# Side-chain swaps in a minibinder against diadenosine tetraphosphate hydrolase

The target is diadenosine tetraphosphate hydrolase from Bacteriovoracales.

Target sequence: MAEFTLHPRLEDSSVFVCDLDLCQVRLNFDGDLDWLLLIPRRAGLEELIDLDDKDQAQLVKEVNFVSRVLKDEVRPDKINVASLGNQVPQLHIHVIARYKNDRAWPGATFGHPPINEFDEQRAEFWKQKLGLGLN

Starting binder sequence: GAEIIIRAARYFFQYAERRFKNAPPKVKKKLKKLYKEYEKAKKKPPNKKKLKKVFRKLLKLMEENGVGPPDNYDPEQIKKILNQ

This is the structural model for those sequences.
Amino acid sequence: MAEFTLHPRLEDSSVFVCDLDLCQVRLNFDGDLDWLLLIPRRAGLEELIDLDDKDQAQLVKEVNFVSRVLKDEVRPDKINVASLGNQVPQLHIHVIARYKNDRAWPGATFGHPPINEFDEQRAEFWKQKLGLGLN
Amino acid sequence: GAEIIIRAARYFFQYAERRFKNAPPKVKKKLKKLYKEYEKAKKKPPNKKKLKKVFRKLLKLMEENGVGPPDNYDPEQIKKILNQ
């Protein structure tokens, strides 16, 4: 069985936040948006259907946990949840806090360059908020 | 506008710096030289044509070294940015 390894394009476009029971959580290098990535720590996953039933249920629990923390901490107008594997095929779930006045509203955030530079302290903030919630 | 190119190039330079962390010194020097060109072209008033040229050079340097763009930018989105 191959070991889990993070795709370099995900690693180099985000910073580590924490590990949940199934997913590694990372924060995209985005200066404007709280844009989290959840990556199930299983080898060879590309699609949701590649997860067994137990891991599919766990993934939904972890997406919902992250979404609740985002809602509580930063009060977004919407939360976007998406999986887009056309460029990086490794299964990764985007969980993004959205505001009616954000730079890309009402469209998806992909392809919209951030206005502000990324602040490394945001990763520490989310580590504190997410690292306590499941264990 | 020049703002979109400035923001996109800044993001791609930061990404490329991380991707080239372990690249040969020659590649790191090329990246650094391109960043200096970007900083000059960005100064007020920004030179949009030079900014596009620097961005294209960065994309070429990435391609030559097997470095694909960040996950959240596809080729059509990159073309749209360059056609601003």

All structures and outcomes here are computed predictions, and none comes from an assay.

## Helix 1 and the binding loop

The first candidate carries D74→V, at a binder loop aspartate that only grazes target Q87. The predicted interface is less stable, so the starting design remains the running best. Valine rests against target Q87, while binder R18 trades its hydrogen bond to the target's D12 backbone for a salt bridge with E120. A largely exposed position may suit a charged side chain better.

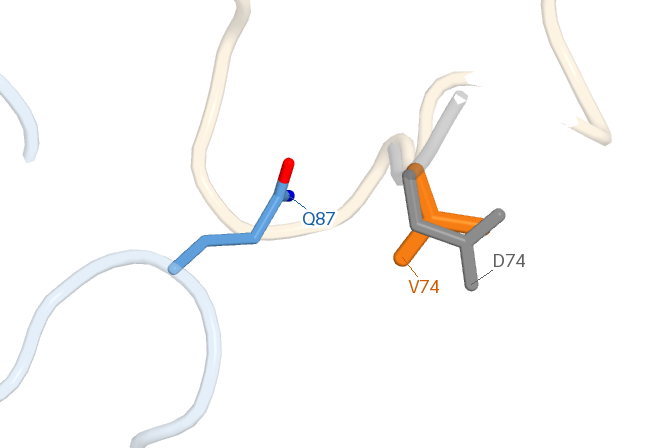
D74→V beside target Q87, with the old side chain in gray, the new one in orange and target residues in blue. Dashes in these pictures mark polar contacts in a single prediction; the text goes by what most predictions agree on, which may be fewer bonds.

R7→I replaces a helix 1 arginine that lies against target P113 and I115. The model suggests that this leaves affinity far lower, and the swap is dropped. No reliable pose emerges, so contacts cannot explain the result.

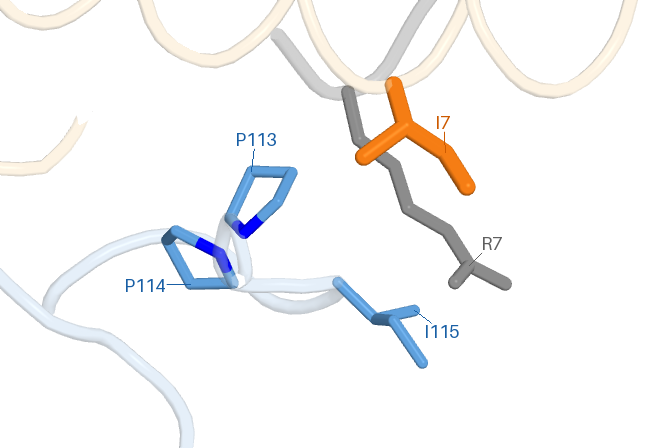
R7→I with target P113, P114 and I115.

Y73→F removes the hydroxyl from a loop tyrosine that touches target G111 and hydrogen-bonds through its backbone to target Q87. With this swap we expect tighter binding, and the candidate becomes the running best. Phenylalanine keeps both contacts and adds target H112 and P113. A wholly nonpolar ring probably settles more easily against this proline-rich loop.

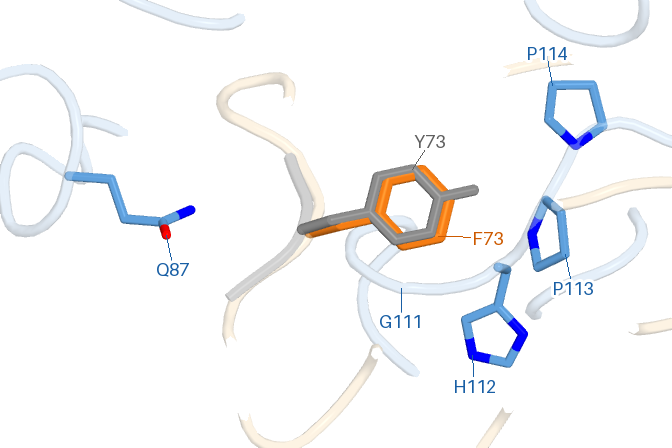
Y73→F with target Q87 and G111 through P114.

Y11→F makes the same chemical change in helix 1, where the tyrosine rests on target P114. Bearing this swap, the binder is predicted to bind far less strongly, so Y11 stays. The new ring touches target F29 and P114, while binder Q14 loses a hydrogen bond to target E117. The hydroxyl appears to matter here, although these contacts do not show why.

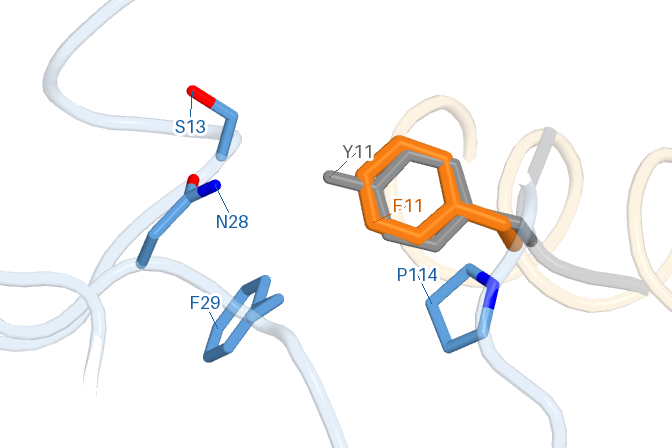
Y11→F with target S13, N28, F29 and P114.

Y11→H/N72→G changes that tyrosine on target P114 together with a loop asparagine that contacts target W35 and F110. The computed consequence for complex formation is a large loss, and neither swap is kept. Histidine touches target F29 and P114, and glycine retains only the backbone hydrogen bond with target G111. The binder loop also loses backbone hydrogen bonds to target R9 and Q87. These losses may contribute, but the effects of the two swaps cannot be separated.

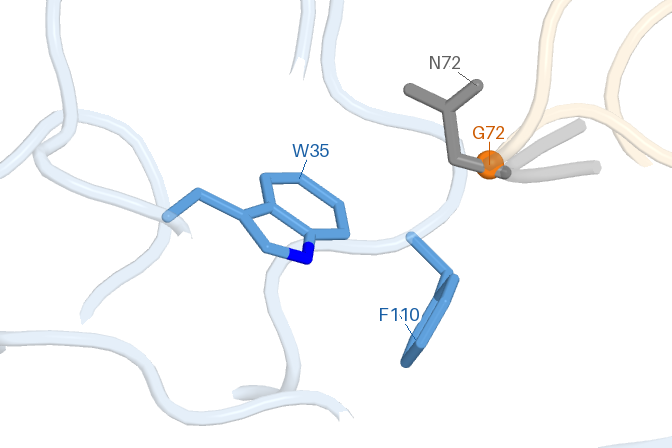
N72→G with target W35 and F110.

R7→N/Y11→H alters two binder residues that together cover target P113, P114 and I115. The modelled interface is less stable, and the running best stands. Asparagine only brushes that stretch, while histidine meets target F29 and P114. The shorter reach of asparagine is a plausible cost, though either swap could be responsible.

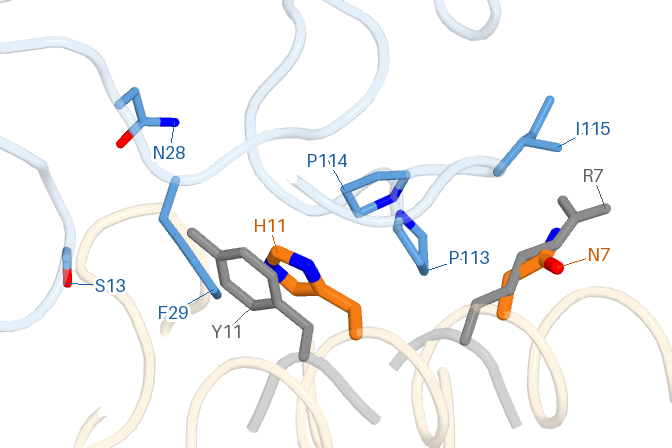
R7→N/Y11→H with target S13, N28, F29 and P113 through I115.

R18→F/R19→K replaces two helix 1 arginines. The first hydrogen-bonds to the target's D12 backbone and touches its F29, and the second forms a salt bridge with that same aspartate. The model suggests much lower affinity, and the pair is discarded. Phenylalanine lies against target V15, F29 and E120, and lysine preserves the salt bridge. Further along the helix, binder R10 loses its contacts with target P114 and E117, which suggests that the pair changes how the helix sits.

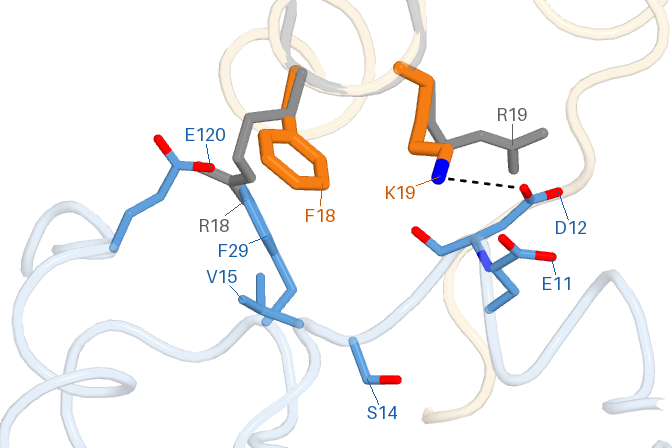
R18→F/R19→K near target D12, V15, F29 and E120, with the old binder laid onto the new pose.

## Loop positions 71 to 74

F73→L/D74→E changes the binder ring that spans target G111, H112 and P113, along with the aspartate grazing target Q87. We expect much looser binding from this pair, so it is not retained. Glutamate reaches target Q87, but leucine misses target H112, and binder positions 71 and 73 both lose their backbone hydrogen bonds to Q87. Leucine may cover the target loop less well than a flat ring, although the glutamate could also contribute.

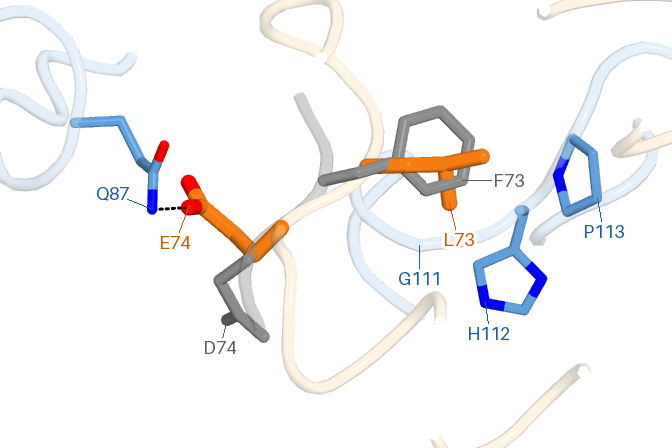
F73→L/D74→E with target Q87, G111, H112 and P113.

D71→I/N72→G replaces an aspartate that touches target L10 and V88 and hydrogen-bonds to target Q87 and H92, plus the asparagine against target W35 and F110. With both swaps, the binder is predicted to bind more strongly, and they join F73 in the running best. Isoleucine sits against the target's L10, S13 and V88, with a backbone hydrogen bond to S13. Glycine keeps the backbone bond with target G111, and binder R7 and Y11 gain hydrogen bonds to the target backbone at P113 and F29, respectively. Isoleucine plausibly suits its nonpolar neighbours better than a carboxylate, and glycine may let the loop adjust, but the credit belongs to the pair.

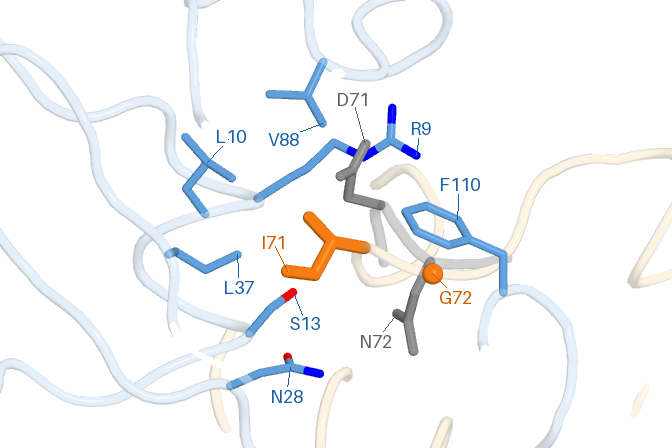
D71→I/N72→G with nearby target residues, including L10, S13, V88 and F110.

## Helix 1 and the interface margins

K21→R changes a binder loop lysine that has no lasting contact with the target. The computed effect on complex formation is negligible, and the running best keeps lysine. Arginine forms a salt bridge with target D12, which may add little because binder R19 already pairs with that charge.

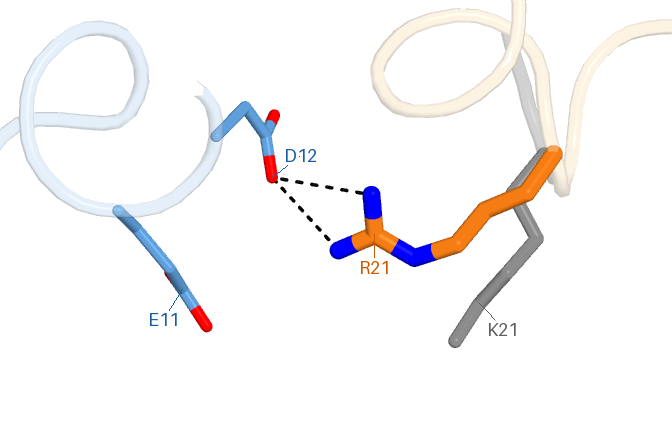
K21→R with target E11 and D12.

Y11→H/N22→K replaces the tyrosine that now touches target F29 and P114 and bonds to the F29 backbone, along with an asparagine that makes no regular contact. The predicted interface is less stable, and both swaps are dropped. Histidine keeps the packing but not the hydrogen bond, lysine finds no partner, and binder R7 loses its hold on target P113. Position 11 seems the likelier cause, since it lies in the interface.

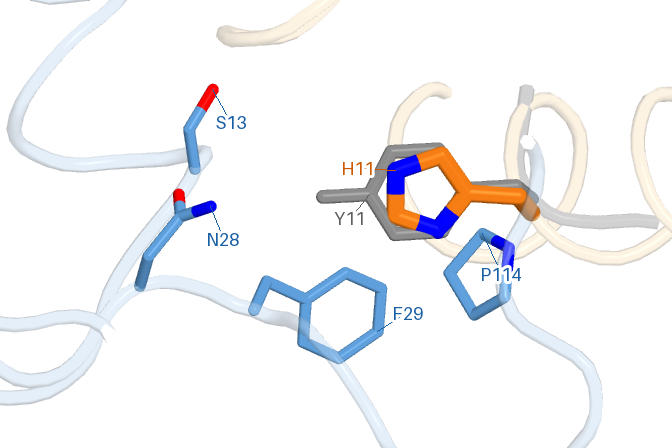
Y11→H with target S13, N28, F29 and P114.

K79→Q neutralizes a helix 4 lysine that does not engage the target. The model leaves affinity about where it was, and the swap is not carried forward. Glutamine also stays clear of the target, which probably explains the tolerance, even though binder R7 loses its hydrogen bond to target P113.

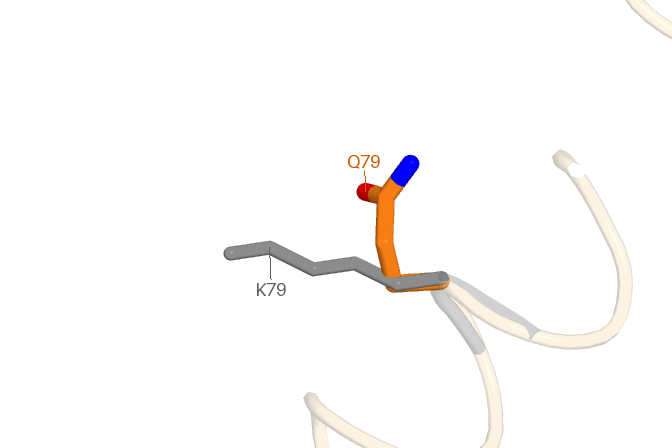
K79→Q, with no target residue near enough to be drawn.

I4→L/R7→N changes an isoleucine that skims target P113 and the arginine that bonds to that proline's backbone while lying across target P113 and I115. We expect looser binding, so the running best is unchanged. Both new side chains touch target P113, but the hydrogen bond and the I115 contact disappear. As with the earlier asparagine candidate, the side chain may be too short to stand in for arginine, though it is never tested alone.

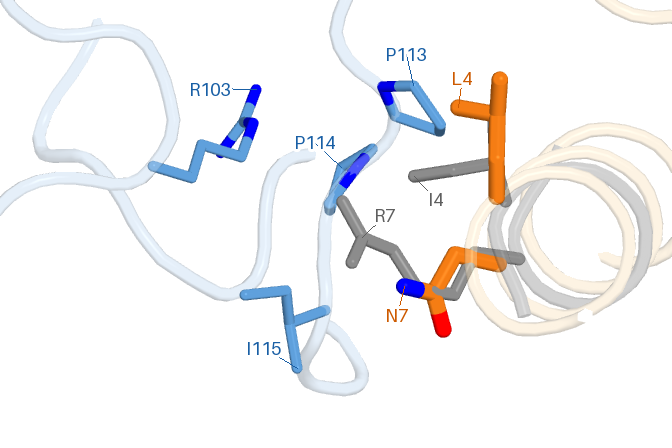
I4→L/R7→N with target R103, P113, P114 and I115.

## Helix 4 and the aromatic contacts

P75→S/I81→V alters two helix 4 residues, a proline resting on target Q87 and an isoleucine at the edge of target G111. Bearing these swaps, the binder is predicted to bind less strongly, and neither is kept. Both new residues lack a consistent target contact, and binder F73 loses target H112. Proline's rigidity or isoleucine's bulk may help to position the neighbouring loop.

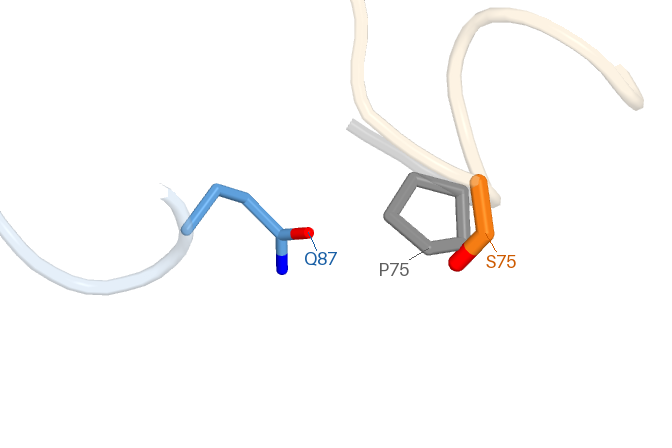
P75→S beside target Q87.

F73→G removes the binder side chain that covers target G111, H112 and P113. The predicted result for complex formation is a large loss, and F73 stays. Glycine makes no persistent contact, and binder Q77 comes away from target F110. This single swap points to the ring as a major anchor, although added backbone flexibility may also count.

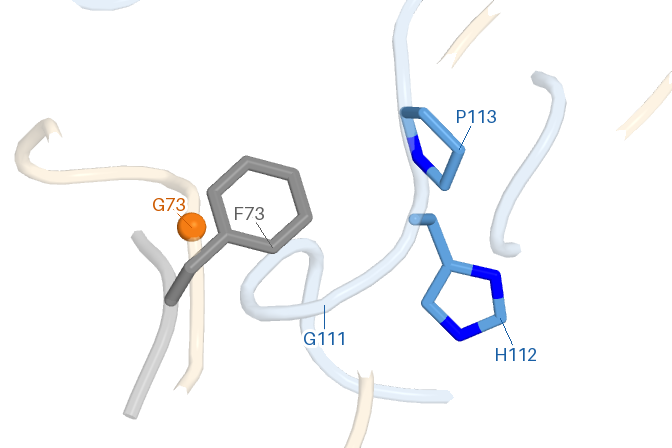
F73→G with target G111, H112 and P113.

F73→M/I81→L replaces the same ring on target G111 through P113 and the isoleucine bordering target G111. The modelled interface is far less stable, and the pair is dropped. Methionine reaches target G111 and P113 but misses H112, leucine makes no lasting contact, and binder R7 and R10 lose contacts along the same target loop. The pattern resembles the F73→L candidate and suggests that a flexible nonpolar chain cannot replace the ring, though both candidates carry a second swap.

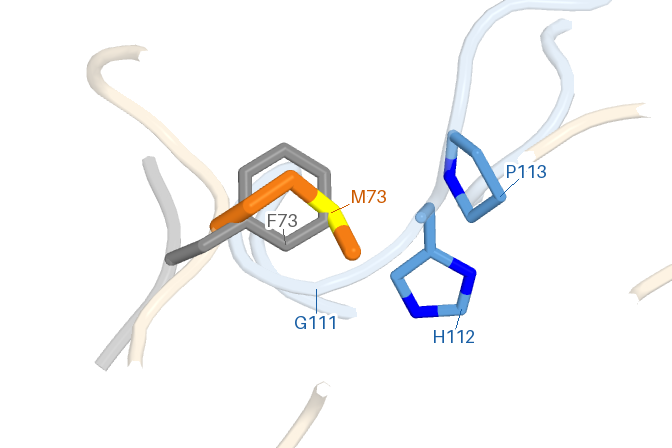
F73→M with target G111, H112 and P113.

Y11→H, now on its own, replaces the tyrosine that contacts target F29 and P114 and bonds to the F29 backbone. The model suggests lower affinity, and the tyrosine is retained. Histidine touches both residues without forming the hydrogen bond. Binder R7 also loses target P113, and binder R18 exchanges its bond to target D12 for a salt bridge with target E120. Since phenylalanine also fares poorly here, the position probably needs both a ring and a polar group at tyrosine's reach.

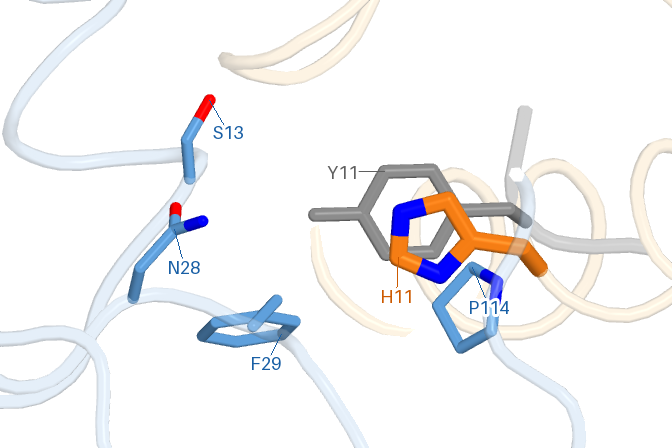
Y11→H with target S13, N28, F29 and P114.

## The interface as a whole

The overall best design carries D71→I/N72→G/Y73→F and is predicted to bind far more strongly than the starting design, in a confidently modelled pose.

Final binder sequence: GAEIIIRAARYFFQYAERRFKNAPPKVKKKLKKLYKEYEKAKKKPPNKKKLKKVFRKLLKLMEENGVGPPIGFDPEQIKKILNQ

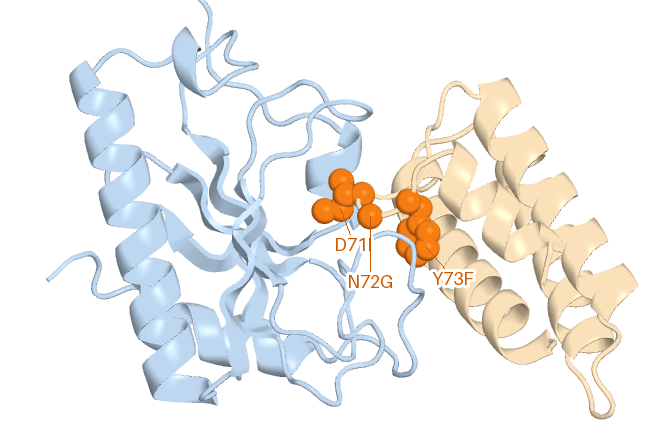
The whole final complex, with the target in pale blue, the binder in pale orange and the side chains that differ from the start as orange spheres.

The predictions favor a binder that holds the target loop from F110 to E117 with both helix 1 and its own loop. At binder position 73 they favor phenylalanine, spread across target G111, H112 and P113. They also favor nonpolar I71, against target L10, S13 and V88, in combination with G72, whose backbone bonds to target G111.

On helix 1, the favored residues are a long arginine at 7, across target P113 and I115, and tyrosine at 11, bonded to the target's F29 backbone. Binder R10, never varied, bonds to the target backbone at P114 and I115. Binder R18 and R19 at target D12, and binder P75 and I81 in helix 4, appear worth keeping, though that evidence comes from paired swaps.

The predictions argue against removing the ring at binder position 73, shortening R7, replacing Y11 with phenylalanine or histidine, and placing valine at 74. The swaps tried at peripheral positions 21 and 79 make little difference. Each aromatic site needs its own judgment, since removing a hydroxyl improves predicted binding at 73 and sharply weakens it at 11.